Designing a minibinder for a Prochlorococcus TIR domain

The starting design is a 72-residue minibinder that rests its first helix against a TIR domain from Prochlorococcus.

Target: MNEEHWLINSSRSRVKRFMRNRQNKDKFFEYMFIDSGKIVGILGQQPPVITTREELKIDEAREEWKKFISQGWRKTKVVW

Starting binder: QYPLRGLEDVPDNAEDLIEFLFPDAVKKSVENDDDGTKVTYEIDGANVYLFYEDGELVEAYAESEEIAELFN

Predicted complex (target, then binder):
């Protein structure tokens, strides 16, 4: 059911949320949303504030995940 | 064996993440018994194992360090 995947940066101030865009019915490509957000207050006490959303083809989103991992972002669980 | 560290306490759907990151992954088996469920994927010739108890992922590891690094 939960198809959202989260990365958090090393300073724990920013998050990315990767989630499939199942409403896009393009017959040739699958798409992902990548949402950028800010951690507000104490981590885990309230949801991140989502500030931007990108929509990418799934292959491009996969490369973004790899790039963020190489930049020191880490997978995080949803604690909010 | 290399633990999938980002999956150890994850409420996220681990199988969806594997299939997103590795579109050519093959789910080789799902083995159920009284103690839990073991799901095995093959990715580029290396296995990834997921162990569930009571519907929750409790352990995950890969035979490839390169694969495991994407779940860091």
């Amino acid at each position: 059911m939960n198809e959202e995947h989260w990365l958090i940066n090393s300073s724990r101030s920013r998050v990315k949320r990767f989630m499939r865009n199942r409403q896009n019915k393009d017959k040739f490509f699958e798409y992902m949303f990548i949402d950028s957000g800010k951690i507000v207050g104490i981590l885990g006490q309230q949801p991140p504030v989502i500030t931007t959303r990108e929509e990418l083809k799934i292959d491009e989103a996969r490369e973004e995940w790899k790039k963020f991992i190489s930049q020191g972002w880490r997978k995080t669980k949803v604690v909010w | 064996q290399y633990p999938l560290r980002g999956l150890e306490d994850v409420p996220d759907n681990a199988e969806d993440l594997i299939e997103f990151l590795f579109p050519d992954a093959v789910k080789k088996s799902v083995e159920n018994d009284d103690d839990g469920t073991k799901v095995t994927y093959e990715i580029d010739g290396a296995n990834v194992y997921l162990f569930y108890e009571d519907g929750e992922l409790v352990e995950a590891y890969a035979e490839s360090e390169e694969i495991a690094e994407l779940f860091n």

Binder F20 sits among the target's F18, M32, I58, A61, R62 and W65, with binder L17 and L21 also against W65. The binder's opening loop and far end both reach target K75. All structures and binding outcomes here are computer predictions, not measurements. Each mutant carries replacements in the binder and is compared with the template, the best design so far.

1. Binder P11 grazes target N2 and K77, D12 forms a salt bridge with K75, and L21 lies against W65. Do P11M, D12K and L21E leave affinity intact? No, predicted affinity drops. E21 hydrogen-bonds to target W65 and pairs with K75, but M11 and K12 find no steady partner. Placing a charge against tryptophan may cost more than the new bonds return.

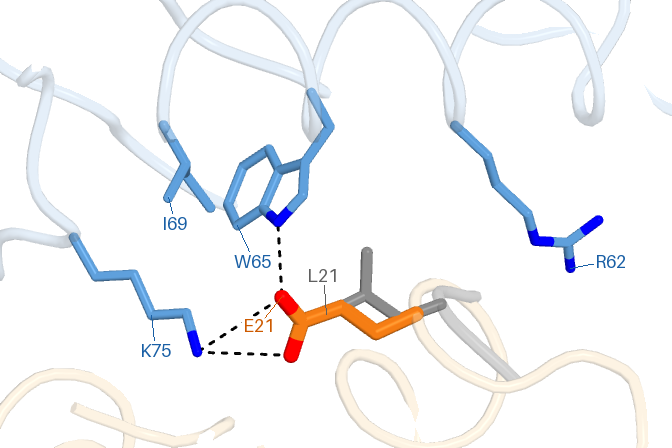
L21E near target R62, W65, I69 and K75, with the old side chain gray, the new one orange and target residues blue. Dashes in these pictures mark polar contacts in a single prediction; a bond that most other predictions lack is treated as absent in the text.

2. Binder N13 bonds to the backbone of target N2, D16 engages H5 and R20, and L17 rests on H5, W65 and K75. Would N13L, D16F and L17E be a step backward? Yes, predicted binding is far worse, and the mutant has no reliable placement. Swapping polar and greasy side chains here probably mismatches the surface.

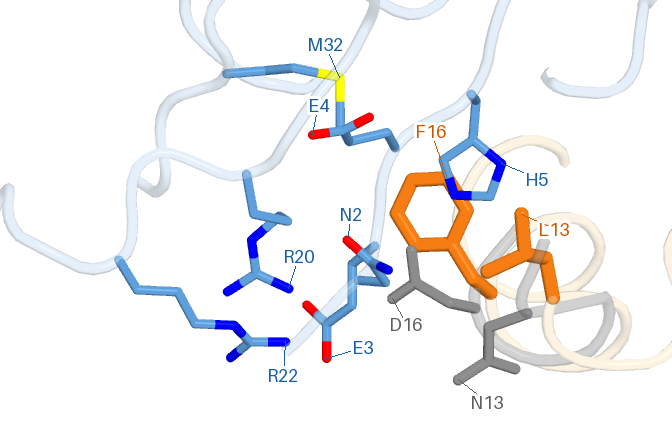
D16F and N13L near target N2, E3, H5 and R20.

3. Binder P3 has no steady target contact, and D9 only brushes target K77. With P3Y and D9Q, would the complex be more or less stable? About equally stable, by prediction. Neither new residue engages the target. Binder D12 loses its salt bridge while V10 meets target T76, suggesting an adaptable loop.

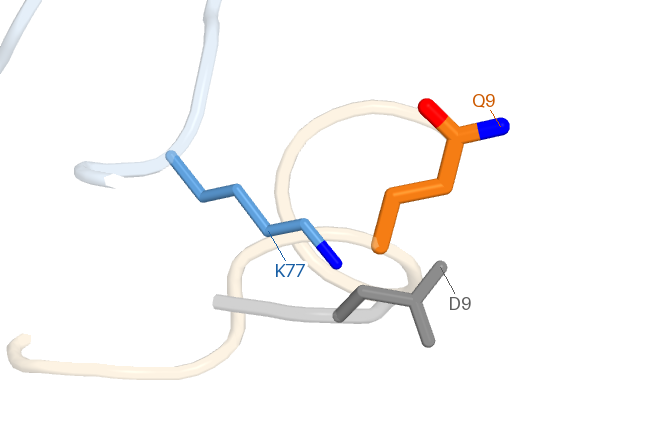
D9Q beside target K77.

4. Binder D9 skims target K77, and P23 leans on R62. Does affinity survive D9W and P23Y? Yes, computed affinity is about unchanged. W9 lies against target K77, but Y23 hardly reaches R62, and binder L7 and D12 let go of K75. Gains and losses may cancel.

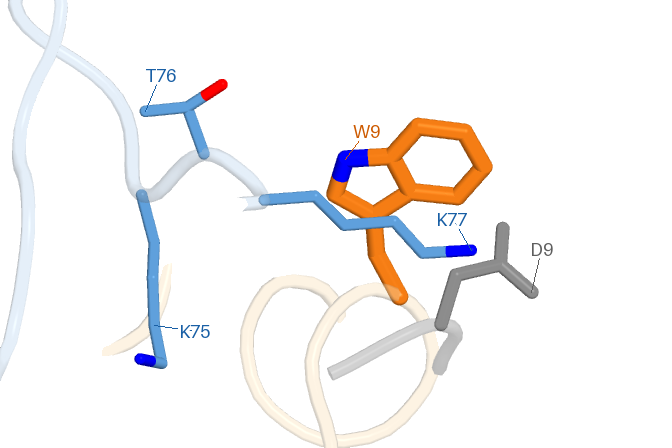
D9W near target K75, T76 and K77.

5. Binder D9 is at the edge of target K77, L21 rests on W65, and L70 on K66. Would D9M, L21V and L70P set the binder back? Yes, modelled binding worsens. M9 has no steady contact, and V21 and P70 keep their backbone bonds but lose that packing. The smaller side chains probably fall short of the target helix.

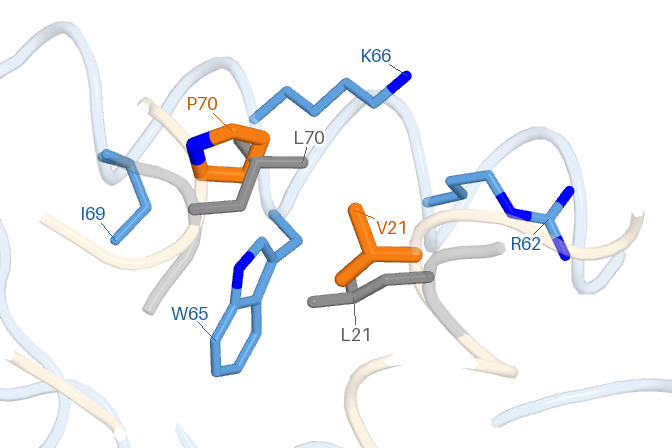
L70P and L21V facing target R62, W65, K66 and I69.

6. Binder N13 meets target N2 through its backbone, and E69 just reaches target I69. If N13D and E69K went in, would the complex be more or less stable? More stable, as predicted, and this mutant becomes the template. D13 hydrogen-bonds to target H5 and forms a salt bridge with K75, while binder L7 gains a backbone bond to K75. K69 stays marginal, so the acid beside a target lysine is the likelier contributor.

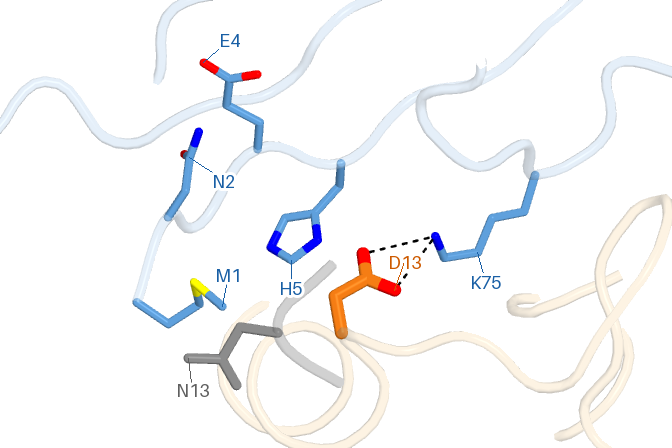
N13D near target N2, H5 and K75.

7. In this template, binder D9 grazes target K77, D16 lightly touches M1, N2, E3 and H5, and L17 packs against H5, W65 and K75. Do D9S, D16N and L17Y preserve affinity? No, predicted affinity falls sharply. S9 and N16 make only glancing contact. Y17 hydrogen-bonds to target W65 but leaves H5, and binder L7 and P11 lose their hold on K75. The larger ring may displace the loop, and removing two acids may also hurt.

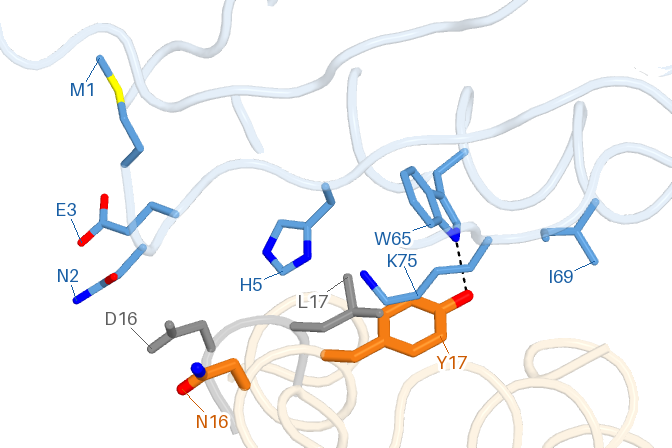
L17Y and D16N near target H5, W65 and K75.

8. Binder D13 holds target H5 and K75, P23 rests on R62, and K69 brushes I69. Would D13K, P23Y and K69M be a step backward? Yes, a large one in the model. Y23 and M69 keep similar contacts, but K13 trades its partners for target E3, and binder L7 and P11 release K75. Reversing the charge beside that lysine is the likely cause.

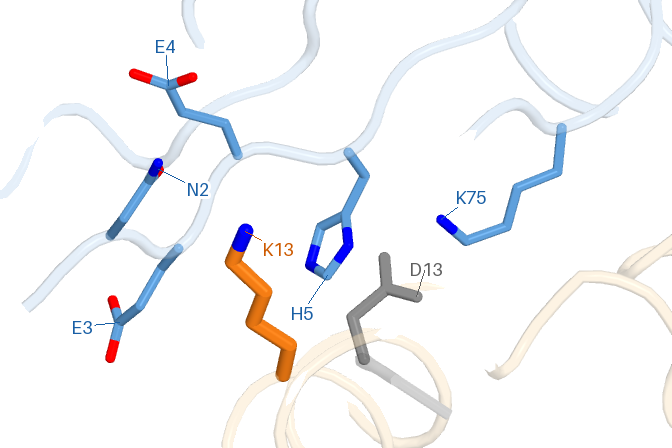
D13K near target E3, H5 and K75.

9. Binder L7 touches target R12, R74 and T76 and bonds to the backbone of K75, while L21 sits on W65. Would L7W and L21E make the complex more or less stable? Much less stable, by computation. W7 only skims target K75, and binder D13 leaves H5. E21 again bonds to W65 and K75, and again belongs to a poorer mutant, although the bulky tryptophan could share the blame.

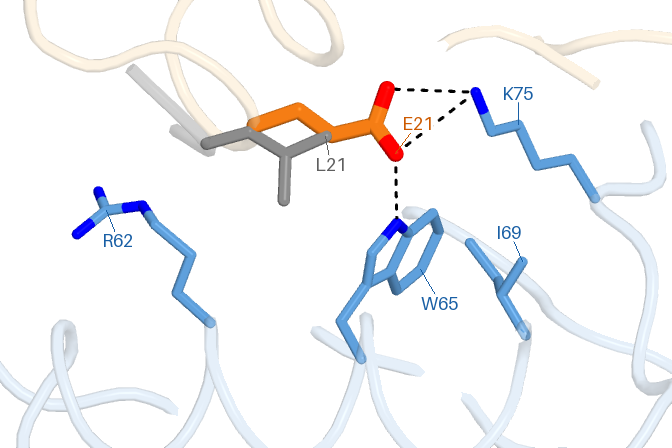
L21E near target R62, W65, I69 and K75.

10. Binder R5 has no steady partner, G6 grazes target R74 and K75, and F71 grazes K75. Do R5T, G6A and F71L leave affinity intact? Predicted affinity actually increases, giving a new template. T5 and L71 stay marginal, but A6 packs against target K75. Binder D12 regains its salt bridge there and V10 settles on K77, though L7 loses its backbone bond. The added methyl and the removal of a positive charge may both suit these lysines.

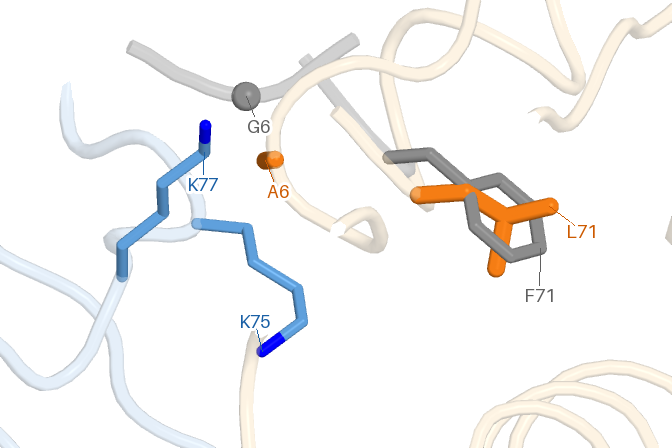
G6A and F71L near target K75 and K77.

11. Binder A6 and D12 engage target K75, and F20 fills the hollow around F18, M32 and W65. Would A6W, D12S and F20G be a setback? Yes, predicted binding is far weaker, with no dependable arrangement of the complex. Glycine would leave the hydrophobic hollow empty, which probably matters most, though the changes at K75 could contribute.

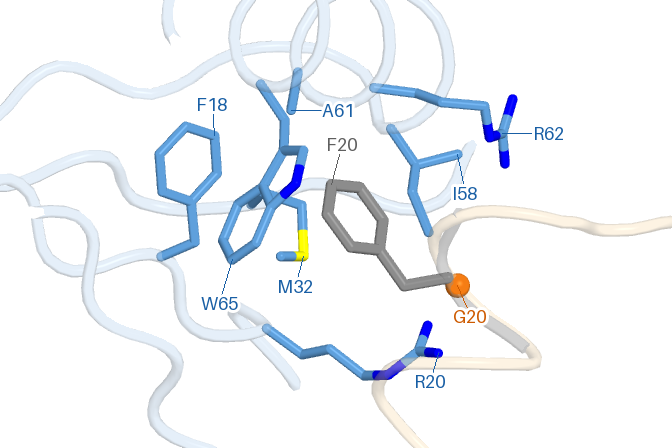
F20G, overlaid on the template's pose, amid target F18, M32, I58, A61, R62 and W65.

12. Binder V10 rests on target K77, D54 has no steady contact, and N72 skims R74 and K75. With V10S, D54N and N72Q, is the complex more or less stable? It is modelled as more stable, and becomes the template. S10 stays on target K77 and N54 stays free. Q72 forms a backbone hydrogen bond with K75, and binder E8 one with K77. Better seating along this target loop may explain the gain.

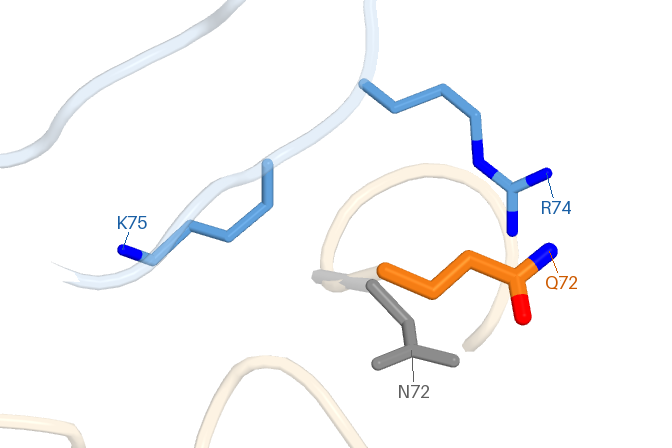
N72Q beside target R74 and K75.

13. Binder P23 leans on target R62, while K27, on a strand, has no steady contact. Is affinity intact after P23E and K27L? Yes, it is expected to hold. L27 remains unengaged. E23 adds a salt bridge to target R62, but binder L21 loses its backbone bond there, perhaps an even trade.

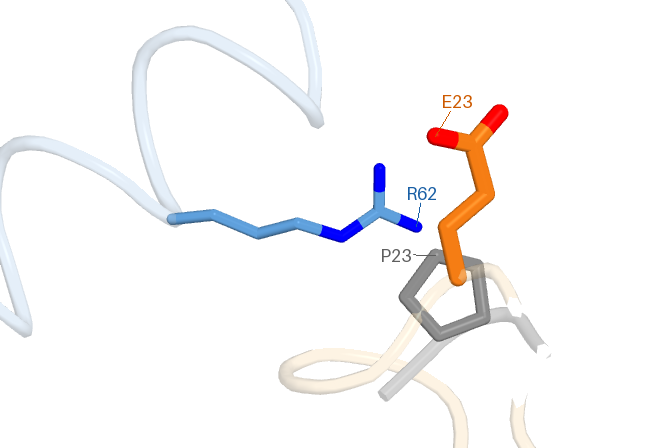
P23E beside target R62.

14. Binder P23 touches target R62, whereas strand residues D33 and E53 lack steady contacts. Would P23E, D33G and E53K be a step backward? No, the prediction is closer to standing still. G33 and K53 stay clear of the target. E23 repeats its trade at R62 and also nears target D59, whose like charge may blunt any benefit.

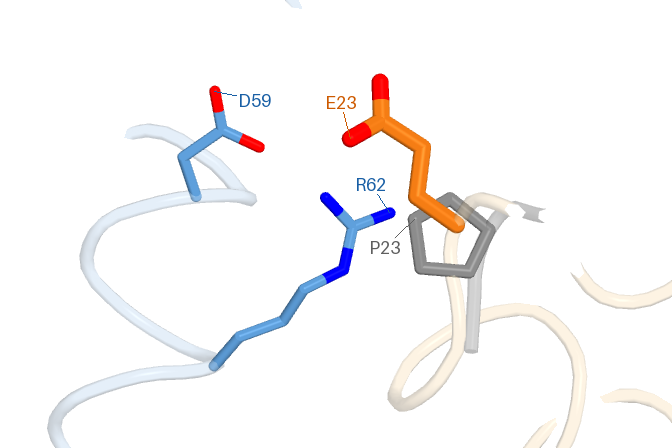
P23E near target D59 and R62.

15. Neither binder K27 nor D33 steadily touches the target. Would K27L and D33G together make the complex more or less stable? Less stable, according to the model. The new residues make no steady contact either, yet binder E8, P11 and D13 lose contacts with target K77, N2 and E3, respectively. Each replacement was tolerated in other company, and the contacts do not reveal why this pair differs.

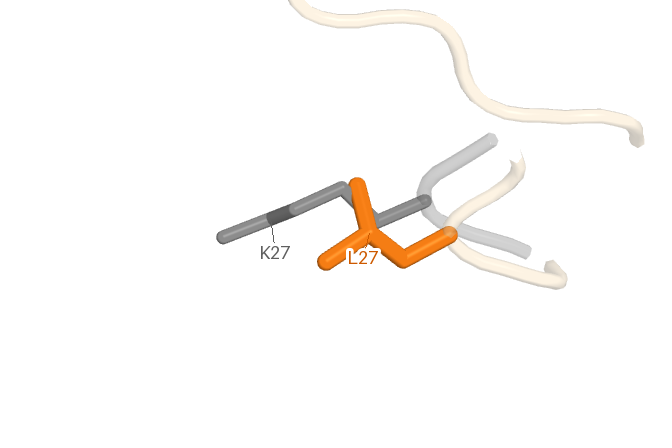
K27L, with no target residue close enough to draw.

16. Binder D33 and T40 lie on strands without steady target contacts. Do D33G and T40V leave affinity intact? Yes, computed affinity holds, presumably because both new residues stay out of the interface.

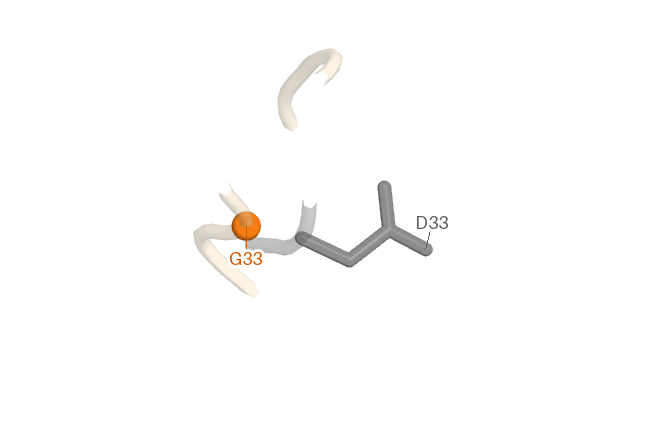
D33G, with no target residue close enough to draw.

17. Binder T5 brushes target K77, K69 brushes I69, and K38 has no steady partner. Would T5E, K38V and K69E set the binder back? No, predicted binding stays about level. E5 and E69 remain peripheral, and V38 is unengaged. Restoring E69 without apparent cost supports, without proving, N13D as the useful replacement in mutant 6.

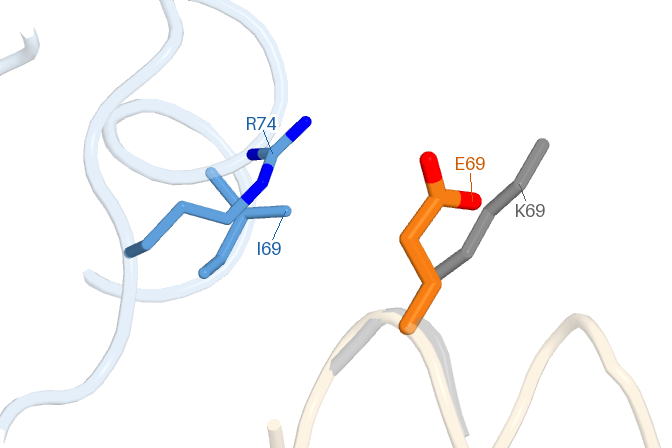
K69E near target I69 and R74.

The best design is mutant 12, which carries R5T, G6A, V10S, N13D, D54N, E69K, F71L and N72Q. Its modelled interface is confident, and it is predicted to bind far better than the start.

Final binder: QYPLTALEDSPDDAEDLIEFLFPDAVKKSVENDDDGTKVTYEIDGANVYLFYENGELVEAYAESEEIAKLLQ

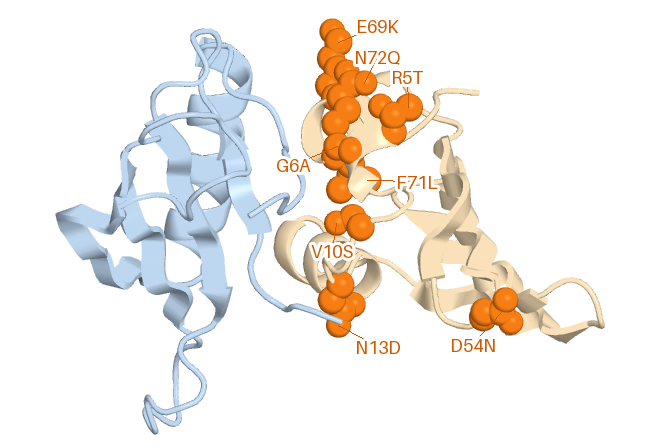
The final complex, target pale blue and binder pale orange, with side chains that differ from the start as orange spheres.

The predictions favor a hydrophobic center on the binder: F20 in the target's hollow, L17 and L21 against W65, and L70 against K66 and I69. Around it they favor acids, with binder D12 pairing with target K75 and D16 with R20 and R22. Binder D13 also accompanies better predicted binding, although it finally lies by target M1, N2 and E3 rather than K75. Small side chains at binder positions 6 and 10 and backbone bonds from E8 and Q72 fit the target loop around K75 and K77.

Since replacements came in groups, individual blame is uncertain. Still, the predictions disfavor charges at binder positions 17 and 21, shrinking 20, 21 or 70, lysine at 12 or 13, and large rings at 6, 7, 16 or 17. Binder positions 3, 9, 23 and 69 appear more forgiving.